The target is UPF0246 protein SAG0136_04115 from Streptococcus.

Target sequence: MLTILIPPAKEMLENIETIPSHNQFSSLTSDIIKAMSEKSIEELMTIYHFKKEAPAQKEFFRWSAINKATSTHHPAIELYNGLMYRSLKNGISQSAREYLKKTTYITTALYGIVPINYPIQAHRLDFLDNVAINKQALKKLWNQQYDAFVSQQGATPIISLLSNEFETVFSKQQRIKFVKIQFYEKDVKGNLKQHSTISKKGRGAFLKALAENNVEHLEQLPNLSFNNYHYSSSLSNSHTYVFIHHSR

Starting minibinder sequence: MKKKYYIKVKMKKKGDKYIGEYIIKDEKGKIILKQPGVSSNINDLFDFLKLLLKFVEKLEKRQ

Backbone model:
């Protein structure tokens, strides 16, 4: 069995069916909701680095709805709709969705680490946002619970599909245990390229391939082939698995 | 002259819950805000609508 960590997305698909929430929020989540719902539109512009009011107005009313208990809930995997999530969800089978429910967790700044079907509400909050709750940065606020999650996995391998923003919430002692997956594209000259778009598409496609193939053990990764990505033994090691896209 | 904004609110009852959708548009039909809502207590939806009405008043005063 594997544990897989994925980040949230800023882009959300809000026109999907609502689900009931039976989850009680932690005191940390409640504190964050209170603090964010007290922010003015201008303060949200500063926190999110928005140049225009319109996106901050949108976020203001999202927080207001959460605070007034009128916000709708959706399964996290369905609500998040960034590039990685679109790559993951494109044509995914029901059996693959069951695999994700057993293996995959999302590192959020609002709820902590949650399973992919956890009921969440539309919002904007990431660990790079400049906000303090009770004089603590969000990373410090969540660090203990994030590290505890790693300890709770025991001997189960943890595959990290996280960017640095989310990985650094974990203490170094915990995140050195992560199995990392890297994605490259080969250009016409044979040079390897890596950037955020390549990484997001690769992460989504990789996770989909794990789920569709019901991958249970790290030893299966070198044999995995998906979306013209192939394992590179020469660039890989025991803690990092490298996949190269061959765009013929 | 003041710019006008239009608030469209749809509410329906489904079981023991009230489901709402709030839309604010400008005169050209551009969506300024779209927010869904749900609560077993209809007063929560009315309280949120009150917040939206205050927001529209502020937008109209900016002219």
């Amino acid at each position: 069995m594997l544990t897989i960590l994925i980040p949230p997305a800023k882009e959300m698909l809000e026109n999907i069916e609502t689900i009931p929430s039976h989850n009680q929020f932690s005191s940390l989540t409640s504190d964050i909701i209170k603090a964010m719902s007290e922010k003015s539109i201008e303060e949200l512009m500063t926190i999110y680095h928005f140049k225009k009011e319109a996106p901050a107005q949108k976020e203001f009313f999202r927080w207001s709805a959460i605070n007034k208990a009128t916000s709708t809930h959706h399964p996290a995997i369905e609500l998040y709709n960034g590039l990685m999530y679109r790559s993951l969800k494109n044509g995914i089978s029901q059996s693959a969705r069951e695999y994700l429910k057993k293996t995959t967790y999302i590192t959020t700044a609002l709820y902590g680490i949650v399973p992919i079907n956890y009921p969440i509400q539309a919002h904007r909050l990431d660990f790079l946002d400049n906000v303090a709750i009770n004089k603590q940065a969000l990373k410090k606020l969540w660090n203990q619970q994030y590290d505890a999650f790693v300890s709770q996995q025991g001997a189960t391998p943890i595959i990290s599909l996280l960017s640095n923003e989310f990985e650094t919430v974990f203490s170094k002692q915990q995140r050195i245990k992560f199995v990392k997956i890297q994605f490259y594209e080969k250009d016409v000259k044979g040079n390897l390229k890596q950037h955020s778009t390549i990484s997001k598409k690769g992460r989504g496609a990789f996770l989909k391939a794990l789920a569709e193939n019901n991958v249970e053990h790290l030893e299966q990764l070198p044999n995995l082939s998906f979306n013209n990505y192939h394992y590179s033994s020469s660039l890989s090691n025991s803690h990092t698995y490298v996949f190269i896209h061959h765009s013929r | 002259m003041k710019k006008k904004y239009y608030i469209k609110v749809k509410m329906k009852k489904k079981g023991d819950k009230y489901i709402g959708e709030y839309i604010i548009k400008d005169e050209k039909g551009k969506i300024i805000l779209k927010q869904p809502g749900v609560s077993s207590n209809i007063n929560d939806l009315f309280d949120f609508l009150k917040l939206l009405l205050k927001f529209v008043e502020k937008l109209e005063k900016r002219q």

All structures and effects on binding described here are inferred by computation, and none is measured.

Round 1 combines P36L, L51M and L59F, and the variant ranks far lower than the starting design. Before the change, binder P36 on the third strand rests against target T72. On the binder's helix, L51 lies against target F61 and L59 grazes target Q57. The model cannot place the variant reliably, so its new contacts are unknown and the loss cannot be assigned to any one mutation. The starting design remains the template, the best design so far and the basis for the next round.

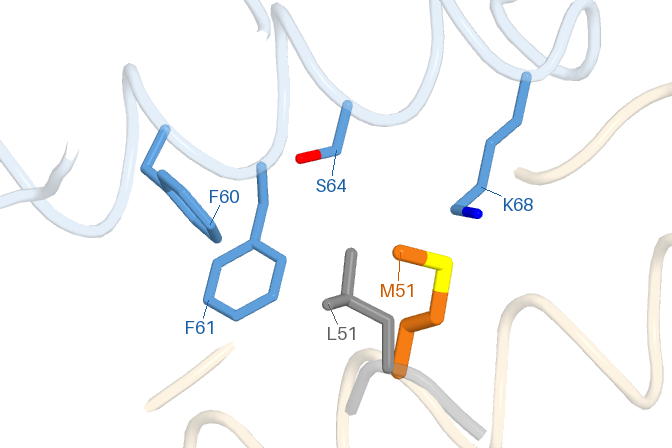
Binder L51M is overlaid on the template's pose near target F60, F61, S64 and K68, with the old side chain in gray, the new one in orange and target residues in blue. Here and below, any dashes link polar atoms that lie close in one sampled model; the text counts only contacts that most of the models share.

Round 2 makes the single mutation N43D, for a predicted gain. This position in the binder's helix has no lasting contact with the target as either asparagine or aspartate, and elsewhere binder P36 loses its contact with target T72. The contacts do not explain the gain, although an aspartate near the start of a helix can stabilize it. The template now carries D43.

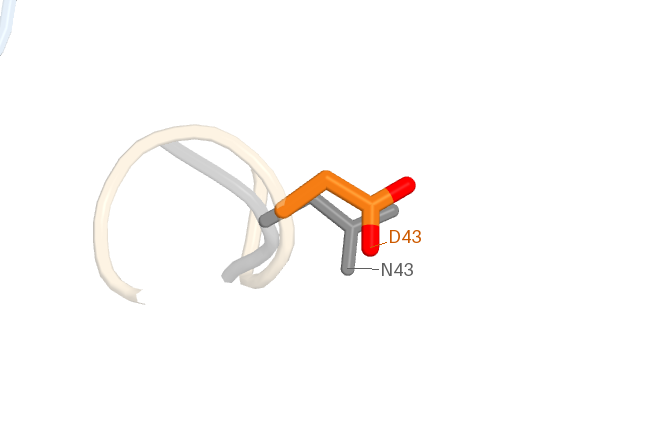
Binder N43D is shown with no target residue close enough to draw.

In round 3, L59Q and R62H together score far below the template. Binder R62, in the loop after the helix, forms a salt bridge with target E53, while binder L59 only brushes target Q57. No dependable binding arrangement emerges for the variant. Histidine is shorter than arginine and mostly uncharged at neutral pH, so a broken salt bridge is a plausible cause, though L59Q may contribute. Neither mutation is kept.

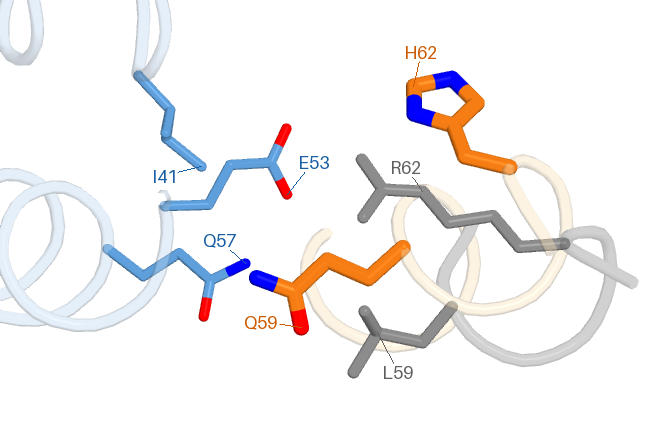
Binder R62H and L59Q are overlaid on the template's pose beside target I41, E53 and Q57.

Round 4 pairs F55Y with R62N, and the result is a large predicted loss. In the template, the ring of binder F55 reaches from the helix to target I41, Q57 and F61, and binder R62 pairs with target E53. The variant's position on the target is uncertain. Tyrosine adds a hydroxyl to a largely nonpolar contact and asparagine removes a positive charge, so either could be responsible. The template stays as it is.

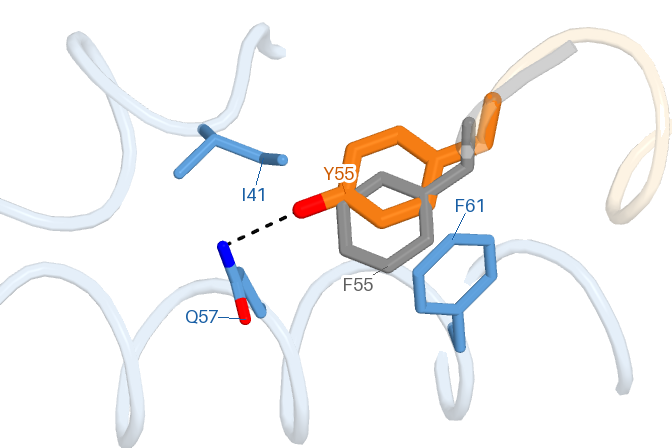
Binder F55Y appears with target I41, Q57 and F61.

Round 5 introduces K12R, V38A and R62K, and this design ranks higher than the template. Binder position 12, on the first strand, makes no persistent target contact before or after. On the third strand, alanine at 38 gives up valine's contact with target T72 but keeps the hydrogen bond to target T70, which joins the two backbones and needs no large side chain. Binder K62 preserves the salt bridge to target E53, suggesting that either long, positive residue can serve. These contacts show why the mutations might be tolerated, but not which one helps. All three enter the template.

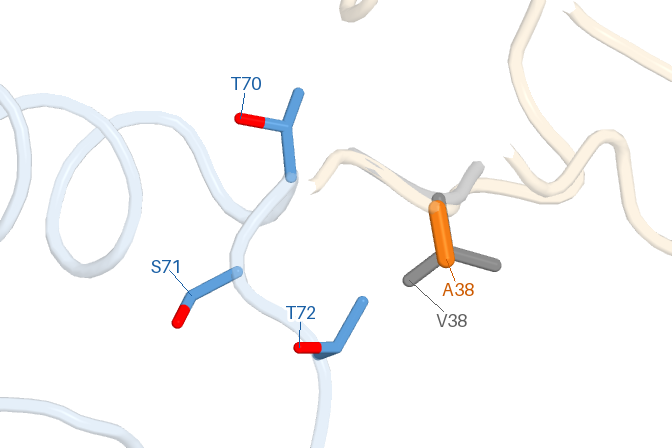
Binder V38A is shown alongside target T70, S71 and T72.

With L45F in round 6, the binder is less likely to bind, by the model. Leucine and phenylalanine at this helix position both make only glancing contact with target T70, although neighboring binder D44 now settles against that threonine. The larger ring gains no contact of its own and may fit less well within the binder. L45 is retained.

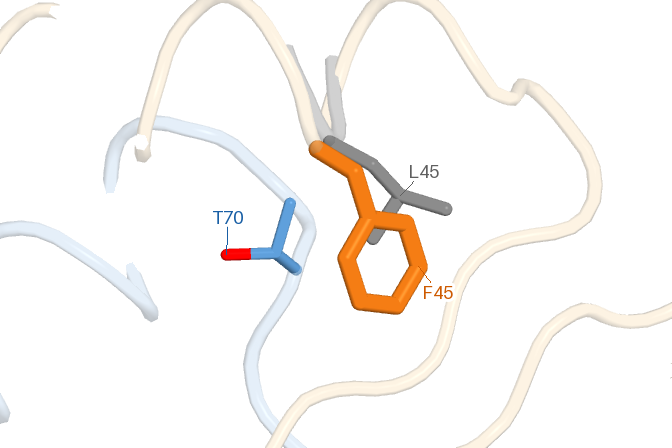
Binder L45F is shown next to target T70.

Round 7 tests I19L with D44I, and the pair scores far below the template. Binder I19, on the second strand, just reaches target T18, and binder D44, early in the helix, skims target K68, A69 and T70. The model finds no convincing placement for the variant. Isoleucine at 44 removes a negative charge near target K68 and adds branching close to the backbone, which may fit poorly, but its effect cannot be separated from that of I19L. Both are discarded.

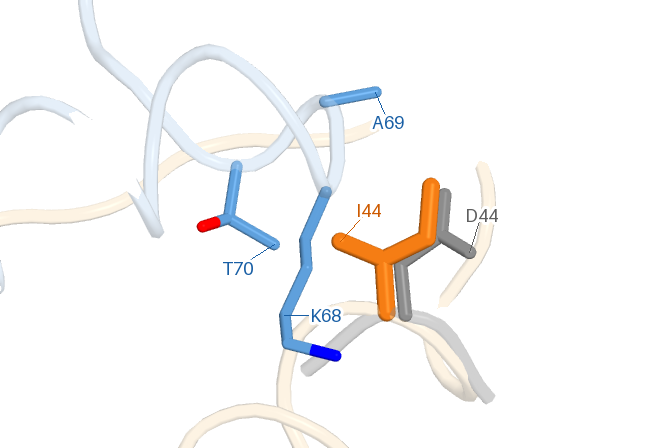
Binder D44I is superimposed on the template's pose near target K68, A69 and T70.

Round 8 brings together I19M, D44F and L52F, giving a large predicted loss. Binder positions 19 and 44 have only the light contacts just described, whereas L52 in the helix presses against target F61. The variant has no reliable docked structure. A phenylalanine might crowd target F61 from position 52, or the target's K68 to T70 stretch from position 44, and I19M may also matter. The template is unchanged.

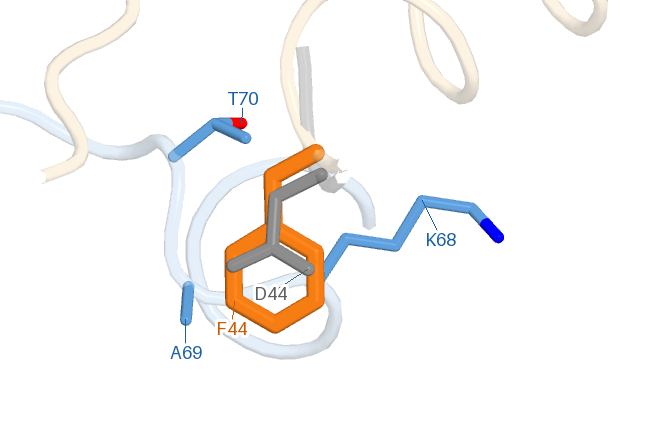
Binder D44F is overlaid on the template's pose with target K68, A69 and T70.

In round 9, G37Y and D44P produce a design that scores above the template. Binder G37, on the third strand, has only marginal contact with target T70 and T72, while the tyrosine replacing it lies against T70. Proline at binder 44 likewise turns a light touch on target K68, A69 and T70 into closer packing with T70. Elsewhere, binder Q35 gains contact with target A65, and binder F48 with target K68.

Tyrosine supplies surface that glycine lacks and generally suits a strand, while proline is compact and often well accepted in the first turn of a helix. A snugger fit around target T70 may therefore explain the gain, though the credit belongs to the pair. Both are carried forward.

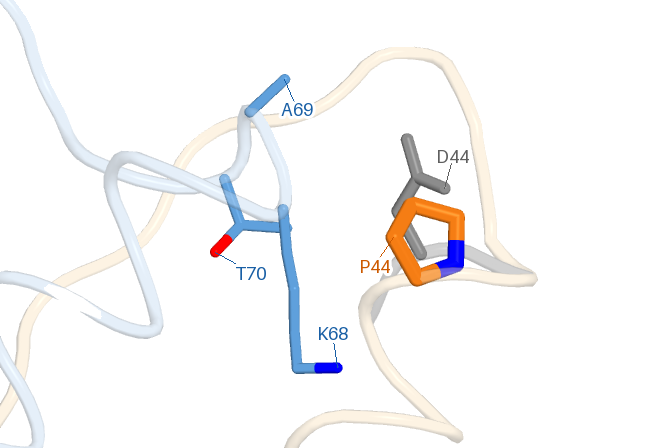
Binder D44P appears beside target K68, A69 and T70.

Round 10 makes A38P alone, and the variant is far less likely to bind, by the model. Binder A38 ties the third strand to target T70 through a backbone hydrogen bond, and with proline there the model no longer settles on a complex. Proline has no amide hydrogen to donate and restricts the backbone's shape. Since valine and alanine both support the bond, the likely requirement is an ordinary strand backbone. A38 stays.

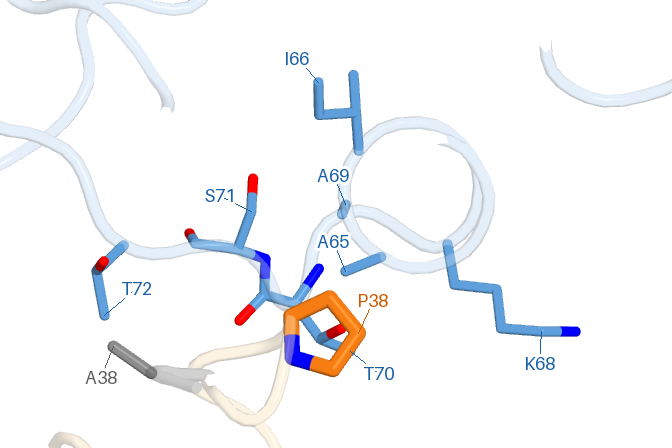
Binder A38P is laid onto the template's pose among target A65, I66, K68, A69, T70, S71 and T72.

The mutations of round 11, L33Y and F55M, bring a large predicted loss. Binder L33 on the third strand and F55 on the helix both contact target F61, and F55 also meets target Q57. The variant cannot be positioned with confidence. Methionine replaces a flat ring with a flexible chain, while tyrosine is bulkier and more polar than leucine, so either might spoil the fit around target F61. Neither is adopted.

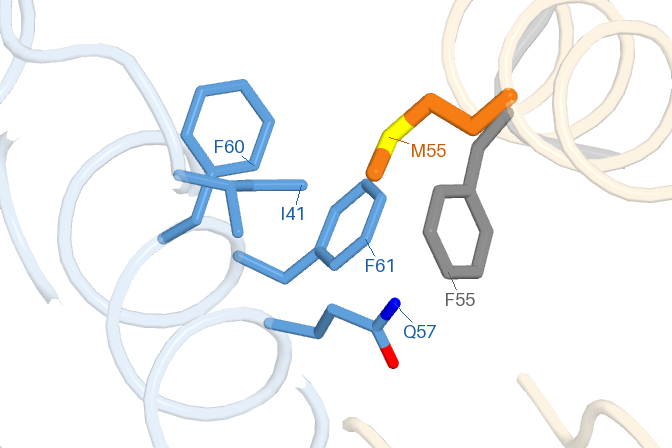
Binder F55M is superimposed on the template's pose with target I41, Q57, F60 and F61.

Round 12 applies P44D and D47Q to the binder's helix, and the design ranks far lower. Restoring aspartate at 44 exchanges proline's packing against target T70 for faint contact with target K68, A69 and T70. Binder position 47 only grazes target K68 in either form, but glutamine removes a negative charge near that lysine. The result is consistent with a useful role for P44, without ruling out one for D47. The template keeps both.

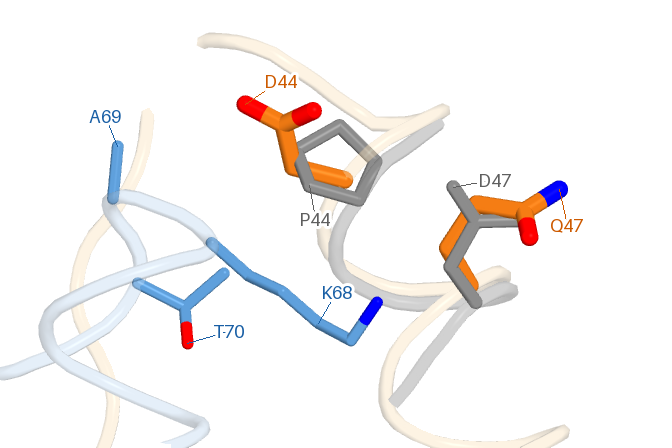
Binder P44D and D47Q are shown with target K68, A69 and T70.

Round 13 combines Y37S and F48Q, which score far below the template. Serine at binder 37 only brushes target T70 and T72, where tyrosine rests firmly on T70. In the helix, binder F48 spans target F61, S64, A65 and K68. Glutamine keeps the contacts with A65 and K68 and hydrogen bonds to S64, but loses F61.

The surroundings also adjust. Binder Q35 leaves target A65 to lie against target F61 and hydrogen bond to its backbone, and binder D47 closes on target K68. The new contacts apparently cannot make up for removing the two aromatic rings, which shows that added hydrogen bonds need not improve a design. Both mutations are dropped.

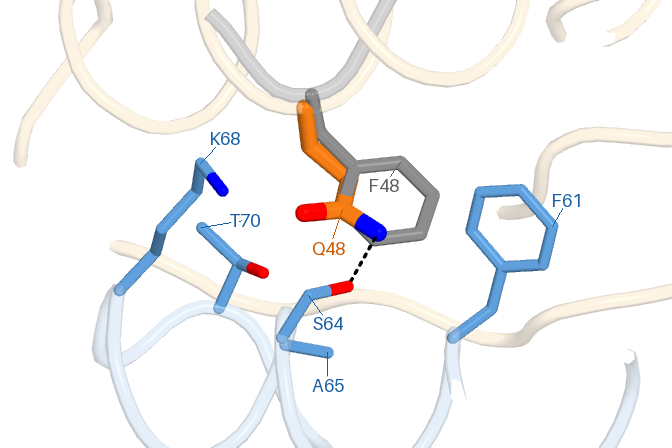
Binder F48Q appears among target F61, S64, A65, K68 and T70.

In round 14, F55N and K62E make the design far less likely to bind, by the model. The template sets binder F55 against target Q57 and F61, and binder K62 against target E53, but the variant yields no trustworthy complex. Asparagine offers little nonpolar surface, and glutamate would put like charges together where there is a salt bridge. Either could account for the loss, and the template stands.

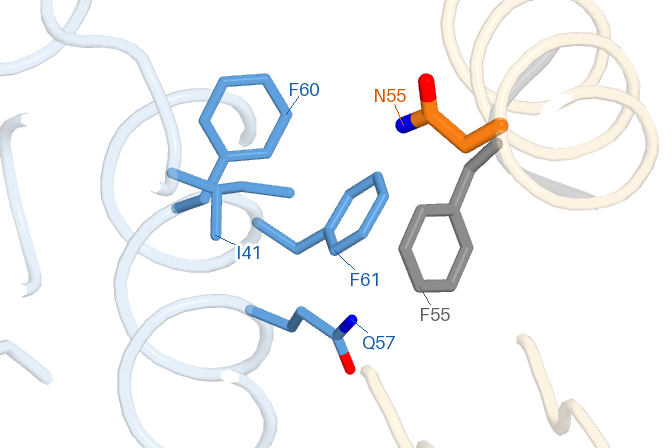
Binder F55N is overlaid on the template's pose near target I41, Q57, F60 and F61.

Round 15 changes the third strand with Q35L and Y37H, for a large predicted loss. Binder Q35 lies against target A65 and binder Y37 against target T70, and the variant's placement is too uncertain to show what replaces these contacts. Leucine lacks glutamine's polar end, and histidine is a smaller, more polar ring than tyrosine. Which difference matters is unresolved, and neither mutation is retained.

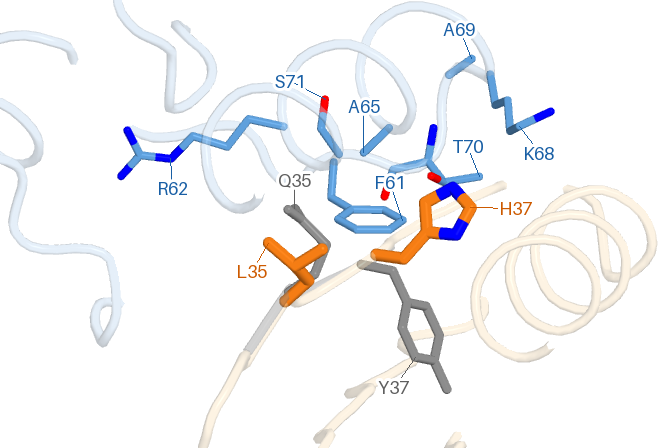
Binder Q35L and Y37H are laid onto the template's pose with target F61, R62, A65, K68, A69, T70 and S71.

Round 16 joins L33Y to K62A, and the variant ranks far lower than the template. Tyrosine at binder 33 still contacts target F61, but alanine at 62 loses the salt bridge and has no stable partner. Binder K58 takes over the pairing with target E53, and binder P36 meets target T72. Meanwhile, binder Q35, P44 and L51 lose their packing against target A65, T70 and F60, respectively. This pattern suggests a shift across the interface that the substitute salt bridge does not offset, and either mutation could cause it. L33 and K62 remain.

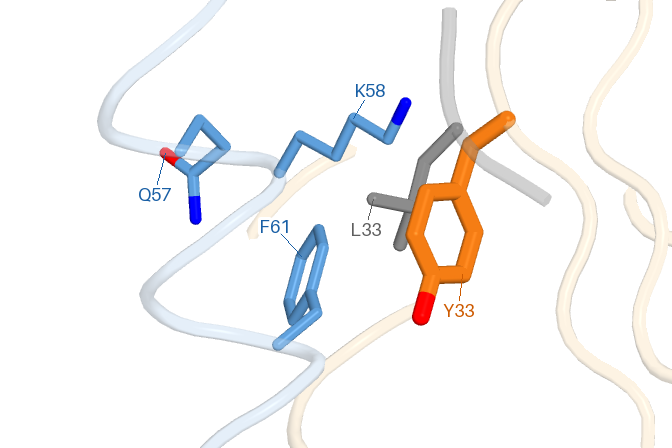
Binder L33Y is shown beside target Q57, K58 and F61.

Round 17 makes L51N, which scores below the template. From the helix, binder L51 contacts the aromatic pair F60 and F61 of the target, whereas asparagine only skims target F61 and K68. Because this mutation comes alone, the loss belongs to position 51, probably because a small polar amide covers those rings poorly. L51 is kept.

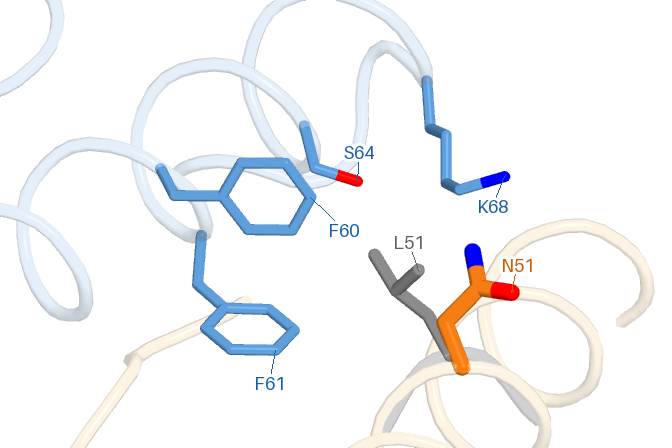
Binder L51N appears with target F60, F61, S64 and K68.

The best design overall is the template established in round 9. It carries K12R, G37Y, V38A, N43D, D44P and R62K, ranks far higher than the starting design, and has a confidently predicted interface.

Final sequence: MKKKYYIKVKMRKKGDKYIGEYIIKDEKGKIILKQPYASSNIDPLFDFLKLLLKFVEKLEKKQ

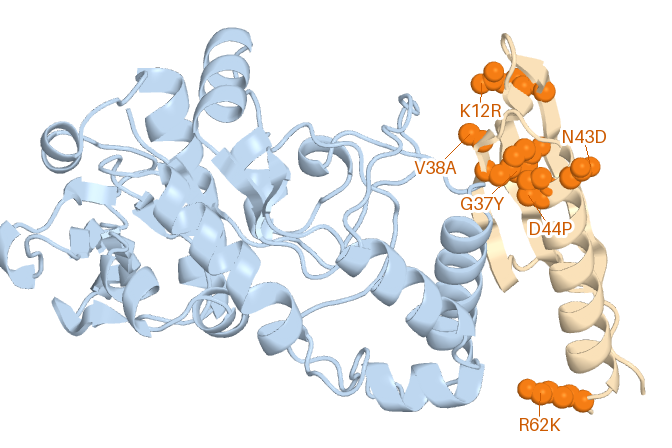
The whole final complex shows the target in pale blue and the binder in pale orange, with side chains that differ from the start as orange spheres.

Against this target, the predictions favor a nonpolar cluster around target F61, supplied by binder L33, F48, L51, L52 and F55. The preferred pattern is phenylalanine at 48, reaching on to target S64, A65 and K68, phenylalanine at 55, also meeting target Q57, and leucine at the other three. Polar replacements are best avoided, most clearly at 51, which also covers target F60. Variants that add rings at 33 or 52 fare poorly too, though always alongside other mutations.

The predictions also favor a close fit around target T70. Binder 38 needs a backbone able to hydrogen bond there, so alanine or valine serves and proline should be avoided. An aromatic Y37 and a compact P44 surround the threonine together with binder S39 and L45, where leucine is preferred to phenylalanine, and binder Q35 rests on nearby target A65. Finally, the favored designs keep aspartate at binder 43, outside the contact surface, and a long, positive side chain at binder 62 to pair with target E53. Every variant with a neutral or negative residue at 62 ranks far lower, although each also carries a second mutation.